Side-chain replacements in a nanobody designed against NudC

The target is the Nudix hydrolase domain of the NAD-capped RNA hydrolase NudC from Stutzerimonas stutzeri.

Target sequence: PRLSPSMIVLVTRGDELLLARSPRFAPGVYSTLAGYVEPGESVEQCVAREVREEVGVDIHPPQYIASQGWPFPHSLMLGFHAEYAGGEIVPQPEEIEDARWFHIDNLPALPARQSIARYLIELY

Starting nanobody, numbered sequentially along the chain, as is the target: EVQLVESGGGVVQPGGSLRLSCAASGFRFSLFAMYWYRQAAGIERELIARIYNEDYIYYVDSVKGRFTISRDNSENTMYLQMNSLRAEDTGLYYCAKRLIFFVRPEPEFIWGQGTLVTVSS

This is the structural model for those sequences.
């Protein structure tokens, strides 16, 4: 079996975190951004592209933090922090219900404690 | 509504050139990577080129050096310049945009209608 590479990234701006939710999340739950690595791009390129596609902002080069293997489905998720570098949040309307900056002292409901998304947030 | 409309296909002799266009609407074109796929008869669609910006361009090995992908964000249009065409390049050429998903087992695309390229002597 092959592992499909993917990335997950927490975009930060000082004491604020960029979190987003899809309509499919449990009510009020927000998470970090994620996406799949495509042929011919590096994971770092994927991080920058996915952030721009999903929420319209630019980032400084991401910093690798951790990874998570998931045998069902067969994926390897690479986790990053990335500092905000510019642009205004412009979510894709049909796929991103909301995206905004949250202050670290006033976070929304987050994913399960064992998820890599939760780990990236808690480490920051 | 997202729409992708390809044009520029036709019949050309081996060694010839064609330039394909993809007119895009219904989304913020400049924010998204854009893709050219082709489909020969009886074969699955294959990715042949992808452009995000000038520094992030992908070509499948079989077209490197012969095809050039480009975009004009002011016109919401992507192009594929195809040079030194071969019989193997015959097929339907599709413009595509990837759908964004936080958690999905595989990526999904929105496709244009396709434009036919026939390379024959």
């Amino acid at each position: 079996p092959r592992l499909s590479p993917s990335m997950i990234v927490l975009v930060t701006r000082g004491d604020e975190l960029l979190l987003a939710r899809s309509p499919r999340f449990a009510p009020g739950v927000y998470s970090t951004l994620a996406g799949y690595v495509e042929p011919g791009e590096s994971v770092e390129q994927c991080v920058a592209r996915e952030v721009r596609e999903e929420v319209g902002v630019d980032i400084h080069p991401p910093q690798y933090i951790a990874s998570q293997g998931w045998p069902f489905p067969h994926s390897l998720m690479l986790g990053f922090h990335a500092e905000y570098a510019g642009g205004e949040i412009v979510p894709q309307p049909e796929e991103i219900e909301d995206a905004r900056w949250f202050h670290i002292d006033n976070l929304p409901a987050l994913p399960a404690r064992q998820s890599i998304a939760r780990y990236l947030i808690e480490l920051y | 509504e997202v729409q992708l409309v390809e044009s520029g296909g036709g019949v050309v002799q081996p060694g010839g050139s064609l330039r394909l266009s993809c007119a895009a609407s219904g989304f913020r074109f400049s924010l998204f990577a854009m893709y050219w796929y082709r489909q020969a008869a009886g074969i699955e669609r294959e990715l042949i080129a992808r452009i995000y910006n000038e520094d992030y361009i992908y070509y499948v090995d079989s077209v490197k050096g012969r095809f050039t992908i480009s975009r004009d964000n002011s016109e919401n249009t992507m192009y594929l310049q195809m040079n030194s065409l071969r019989a193997e390049d015959t097929g339907l050429y599709y413009c595509a945009k990837r759908l964004i998903f936080f958690v999905r087992p595989e990526p999904e695309f929105i496709w244009g209608q396709g434009t036919l390229v026939t390379v024959s002597s």

Every structure and every judgement about binding below comes from computation, not from experiment.

1. Tyr52Trp/Arg98Val/Leu99Phe weakens predicted binding relative to the starting nanobody, which is the first baseline. Beforehand, Tyr52 in CDR2 rests against target Arg49, while in CDR3 Leu99 touches target Glu95 and Arg98 forms a salt bridge with target Glu38, despite lying near the like-charged Arg49. Valine cannot keep that bridge, but the variant has no reliable modelled pose and no single replacement can be blamed. The baseline stands.

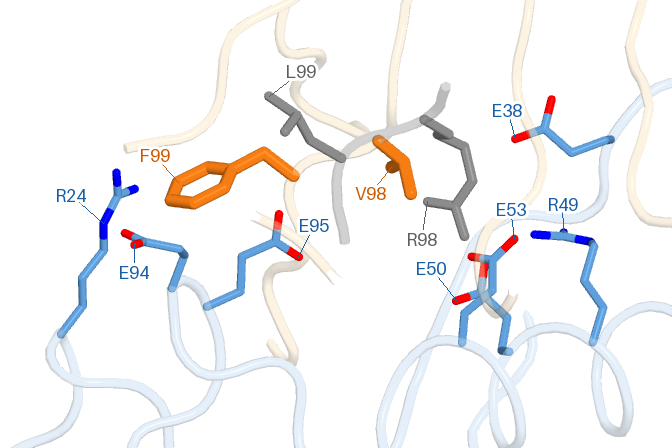
Arg98Val and Leu99Phe near target Glu38, Arg49 and Glu95, with old side chains in gray, new ones in orange and target residues in blue. Here and below, any dashes link polar atoms that lie close in one sampled model; a bond that most other predictions lack is treated as absent in the text.

2. In the Arg28Phe/Phe32Thr/Arg104Leu variant, the predicted interaction is weakened. In the baseline CDR1, Arg28 lies against target Val90, and Phe32 against target Glu53 and Gln92. Arg104 in CDR3 sits near target Arg24, so leucine might relieve a repulsion, whereas threonine gives up the broad surface of the Phe32 ring. The variant cannot be placed with confidence, these effects remain unseparated, and the replacements are dropped.

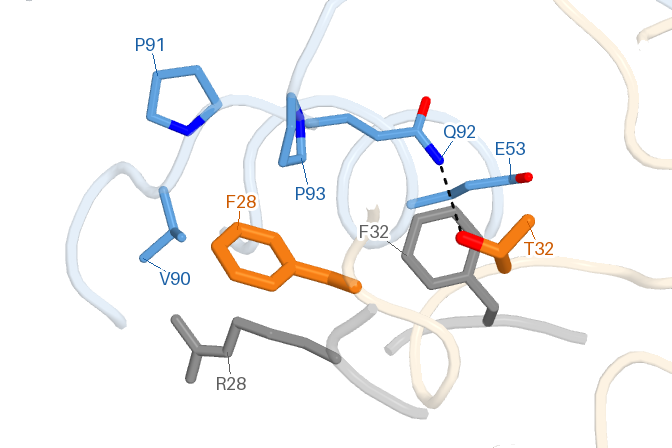
Arg28Phe and Phe32Thr with target Glu53, Val90 and Gln92.

3. Here Glu106Asp is examined, and predicted binding is diminished by it. Glu106 in CDR3 only grazes target Tyr36, and aspartate keeps its charge on a side chain one methylene shorter. So marginal a contact does not explain the loss, and the variant yields no dependable pose. Glu106 stays.

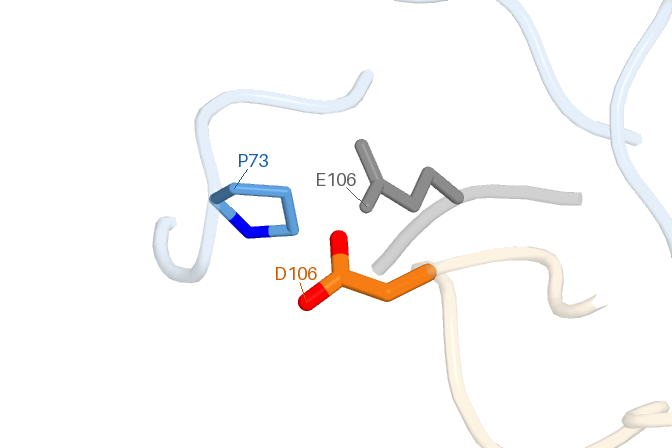
Glu106Asp shown with target Pro73.

4. Phe32Gly/Tyr56Thr/Ile100Thr is predicted to be worse. Each CDR loses bulk at a contact: Phe32 meets target Glu53 and Gln92, Tyr56 meets target Gln45, and Ile100 lies among target Glu54, Gln92 and Glu95, with a backbone hydrogen bond to the last. Reduced packing or a looser CDR1 could be responsible, but the new contacts are uncertain and the result condemns no replacement individually. None is kept.

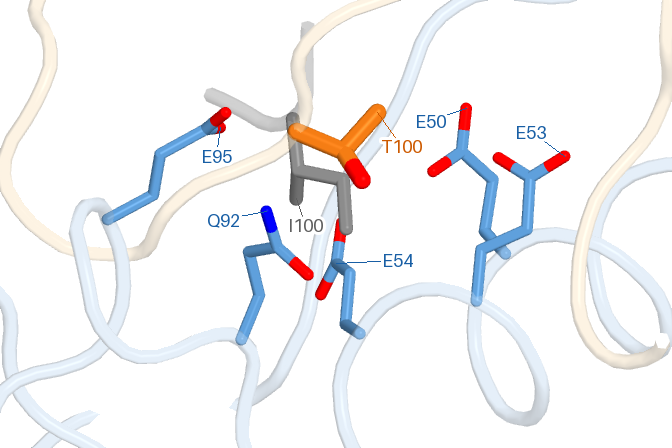
Ile100Thr, with the variant laid onto the earlier design's pose, near target Glu54, Gln92 and Glu95.

5. Ala33Tyr weakens modelled binding to the target. Ala33 in CDR1 makes a backbone hydrogen bond with target Glu53, which implies a close approach to that helix. A phenolic ring probably lacks room where a methyl group fits, although no trustworthy pose is available to confirm a clash. Alanine is retained.

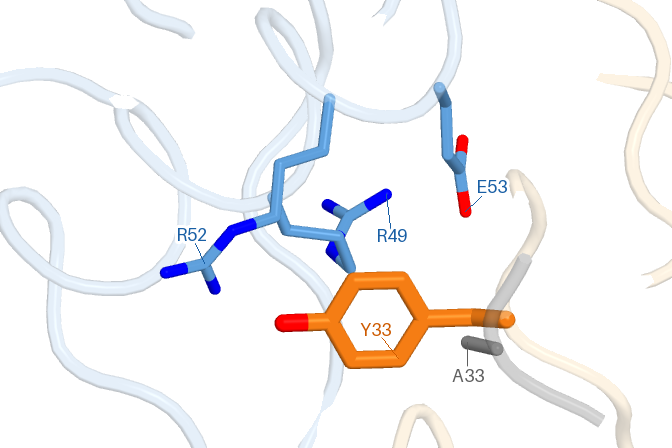
Ala33Tyr beside target Arg49, Arg52 and Glu53.

6. In the Ser30Tyr/Arg98Leu/Arg104Lys variant, the computed interaction is weakened. Ser30 in CDR1 has no persistent contact to lose, and lysine conserves the charge of Arg104 near target Arg24. Leucine, however, cannot pair with target Glu38 as Arg98 does. As in step 1, suspicion falls on the missing salt bridge, but the replacements come together and the pose is unresolved. The baseline is unchanged.

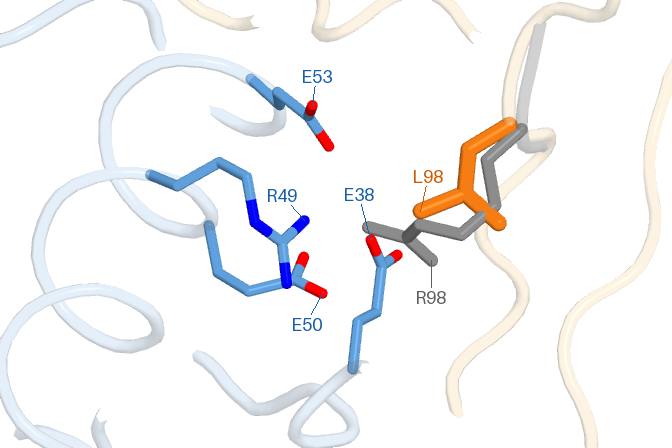
Arg98Leu, with the variant superposed on the earlier design's pose, among target Glu38, Arg49, Glu50 and Glu53.

7. This step examines Phe102Gly, which diminishes predicted binding. Phe102 in CDR3 nestles among target Ala20, Arg21, Ser22, Phe25, Leu33, Glu54 and Ile96. Glycine would leave this partly hydrophobic pocket empty and make the loop more flexible. Although the variant's placement is uncertain, the result suggests that the pocket needs filling, and Phe102 is kept.

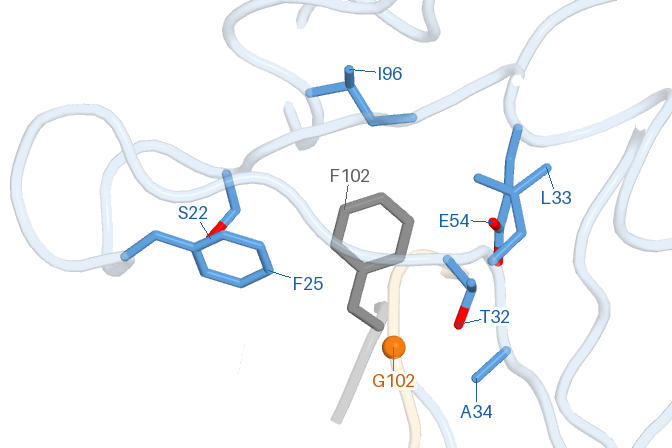
Phe102Gly with target Ser22, Phe25, Leu33, Glu54 and Ile96.

8. For Val103Gly, the prediction is better binding. Val103 in CDR3 merely brushes target Arg24. Glycine makes no steady contact, and the backbone hydrogen bond between binder Ile100 and target Glu95 is lost, so the contacts do not account for the gain. Glycine may allow a more comfortable backbone conformation beside the pocket-filling residue. The variant becomes the baseline.

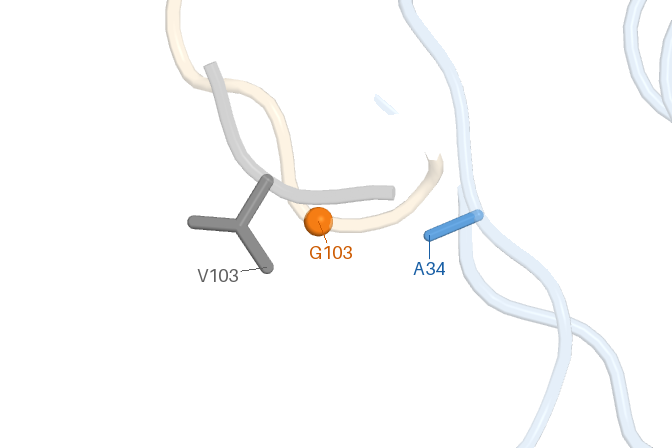
Val103Gly shown with target Ala34.

9. Gly26Ala/Tyr58Leu/Arg98Phe greatly weakens predicted binding. Gly26 in CDR1 has no stable contact, and Tyr58 in CDR2 covers target Pro39 and Gly40. In this baseline, Arg98 forms salt bridges with target Glu38, Glu50 and Glu53, an acidic cluster whose charge a phenyl ring cannot offset. That is a plausible cause, though the variant has no credible pose and the other replacements may contribute. All are discarded.

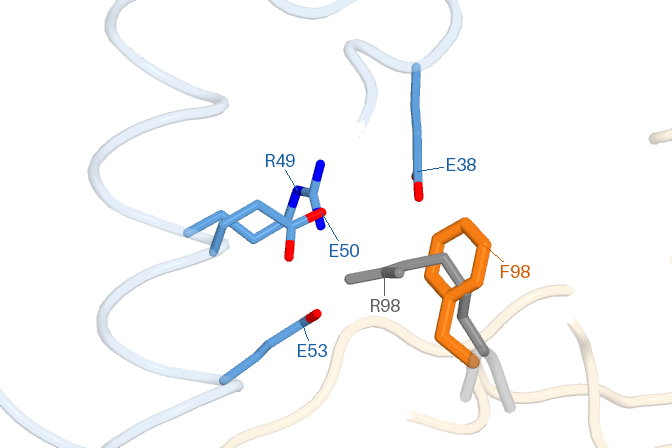
Arg98Phe, with the variant laid onto the earlier design's pose, among target Glu38, Arg49, Glu50 and Glu53.

10. In the Phe32Tyr variant, the modelled interaction is weakened. The CDR1 ring still lies against target Gln92, now with a hydrogen bond, but its packing against target Glu53 is gone. Elsewhere, binder Leu47 reaches target Pro39, and target Glu95 gains a salt bridge from binder Lys97 and a backbone hydrogen bond from binder Ile100. The lost packing, or the cost of desolvating a hydroxyl, may outweigh these additions. Phe32 remains.

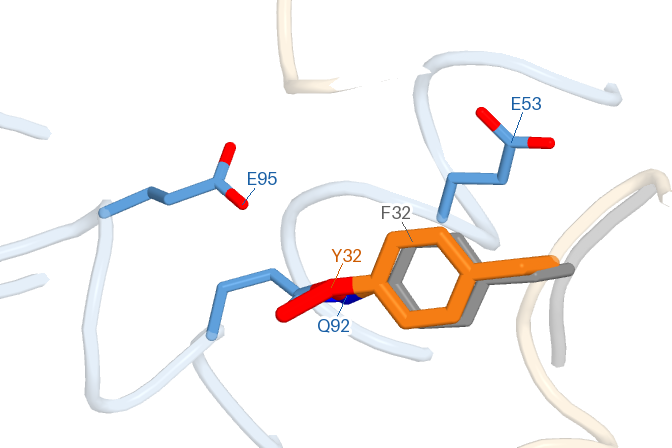
Phe32Tyr with target Glu53, Gln92 and Glu95.

11. Here Tyr58Phe is examined, and predicted binding is essentially unaffected. Either ring in CDR2 lies over target Pro39 and Gly40, which suggests that the hydroxyl contributes little. The salt bridge between binder Arg50 and target Glu38 disappears without an evident net penalty. The baseline keeps Tyr58.

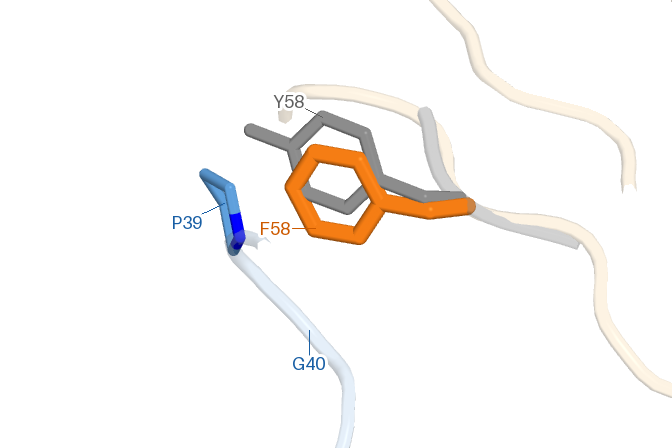
Tyr58Phe beside target Pro39 and Gly40.

12. Tyr56Asn is computed to be far better. Tyrosine in CDR2 leans on target Gln45, whereas asparagine hydrogen-bonds to target Glu41, and the neighbouring binder Asp55 gains a backbone hydrogen bond with Gln45. A compact amide appears to suit this polar patch better than a bulky ring, perhaps by letting the loop settle closer. Asn56 joins Gly103 in the new baseline.

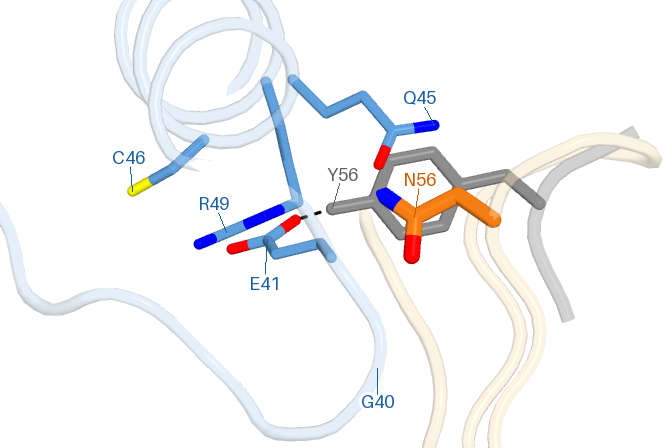
Tyr56Asn with target Gly40, Glu41, Gln45 and Arg49.

13. Leu31Phe/Ile100Ser/Phe102Leu strengthens predicted binding. In CDR1, Phe31 presses against target Arg52 and Gly56, which leucine only skims. In CDR3, Ser100 gives up the packing of isoleucine against target Glu54, Gln92 and Ile96 and its backbone bond to target Glu95, but hydrogen-bonds to Glu54 and still touches Glu95. Leu102 fills less of the pocket than phenylalanine, yet retains target Ala20, Arg21, Phe25 and Ile96 and adds a backbone hydrogen bond with target Arg24. Nearby, binder Phe101 gains a backbone bond with target Glu54 and packing against target Met77, and binder Lys97 bonds to target Gln92, while binder Tyr52 loses a hydrogen bond to target Arg52. Smaller side chains may let CDR3 seat more closely, but the credit belongs to the set, which is carried forward whole.

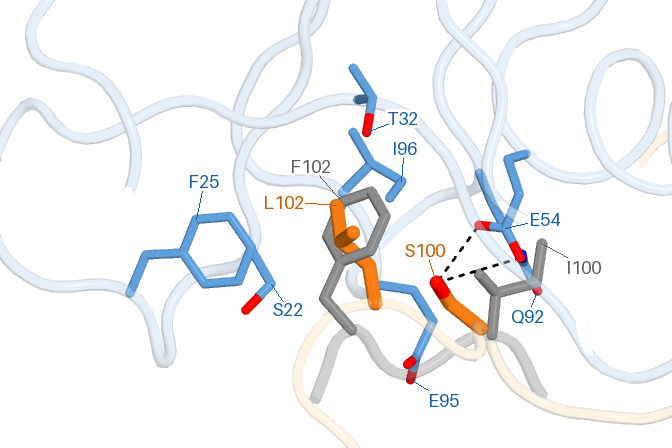
Phe102Leu and Ile100Ser with target Phe25, Glu54, Glu95 and Ile96.

14. In the Arg98Tyr variant, the predicted interaction is severely weakened. Arg98 now forms salt bridges with target Glu38, Glu50, Glu53 and Glu54, whereas tyrosine makes only glancing contacts in the area. The hydrogen bonds from binder Lys97, Phe101 and Leu102 to target Gln92, Glu54 and Arg24, respectively, also vanish. This step isolates position 98 and suggests that its positive charge both complements the acidic cluster and holds CDR3 in place, consistent with steps 1, 6 and 9. Arg98 is retained.

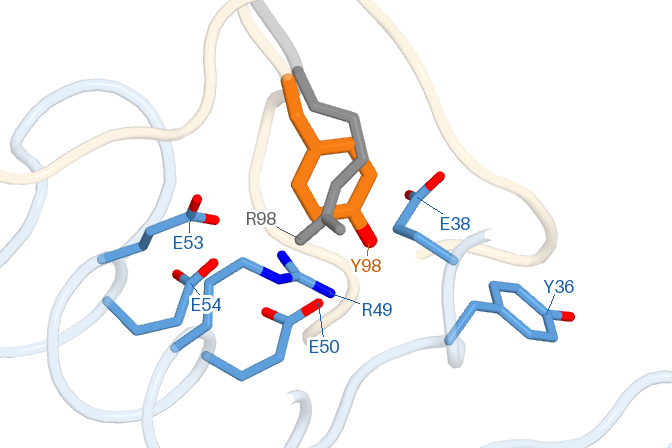
Arg98Tyr among target Tyr36, Glu38, Arg49, Glu50, Glu53 and Glu54.

15. Here Phe32Arg/Lys97Gln/Phe101Lys is examined, and computed binding is diminished. Arg32 preserves the CDR1 packing against target Glu53 and Gln92 and adds a salt bridge to target Glu95, while binder Arg104 loses its own bridge to that residue. In CDR3, Gln97 forfeits the hydrogen bond to target Gln92. Lys101 still lies along target Ala34, Gly35 and Tyr36, but lacks the phenylalanine's contact with target Met77 and backbone bond with target Glu54. Binder Leu102 also loses its bond to target Arg24. Added contacts from binder Tyr52, Arg98 and Ser100 to target Arg52, Tyr36 and Glu54, respectively, apparently do not compensate. The loss cannot be assigned to one replacement, and none is adopted.

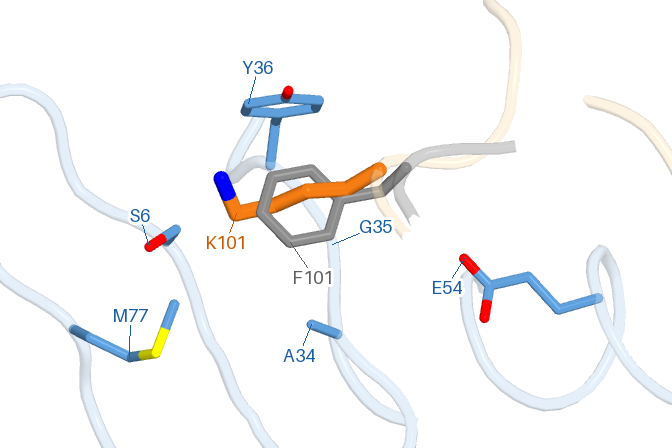
Phe101Lys with target Ala34, Gly35, Tyr36, Glu54 and Met77.

The best design overall is the baseline from step 13, which carries Leu31Phe/Tyr56Asn/Ile100Ser/Phe102Leu/Val103Gly. It is predicted to bind far better than the starting nanobody, and its interface is modelled with confidence.

Final sequence: EVQLVESGGGVVQPGGSLRLSCAASGFRFSFFAMYWYRQAAGIERELIARIYNEDNIYYVDSVKGRFTISRDNSENTMYLQMNSLRAEDTGLYYCAKRLSFLGRPEPEFIWGQGTLVTVSS

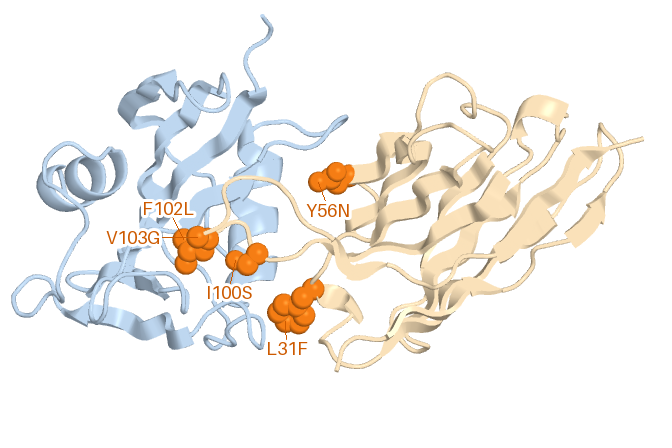
The whole final complex, with the target in pale blue, the binder in pale orange and the side chains that differ from the start as orange spheres.

The predictions favor, above all, an arginine at binder position 98 facing target Glu38, Glu50, Glu53 and Glu54. Around it, the preferred CDR3 has Lys97 bonded to target Gln92, a small polar Ser100 bonded to target Glu54, an aromatic Phe101 reaching target Met77, and a hydrophobic Leu102 beside target Phe25 and Ile96, although the support for these particular side chains comes from combined replacements. Glycine is favored over valine at position 103, and in the final model it makes a backbone hydrogen bond with target Arg24.

Outside CDR3, the predictions favor a compact hydrogen-bonding asparagine at position 56 for target Glu41, an aromatic ring with or without a hydroxyl at 58 over target Pro39, phenylalanine at 32 and a small residue at 33 beside target Glu53. Phe31 against target Arg52 is supported as part of a set. The predictions disfavor an uncharged residue at binder position 98, glycine at 102, tyrosine at 32 or 33 and, for reasons the contacts do not reveal, aspartate at 106.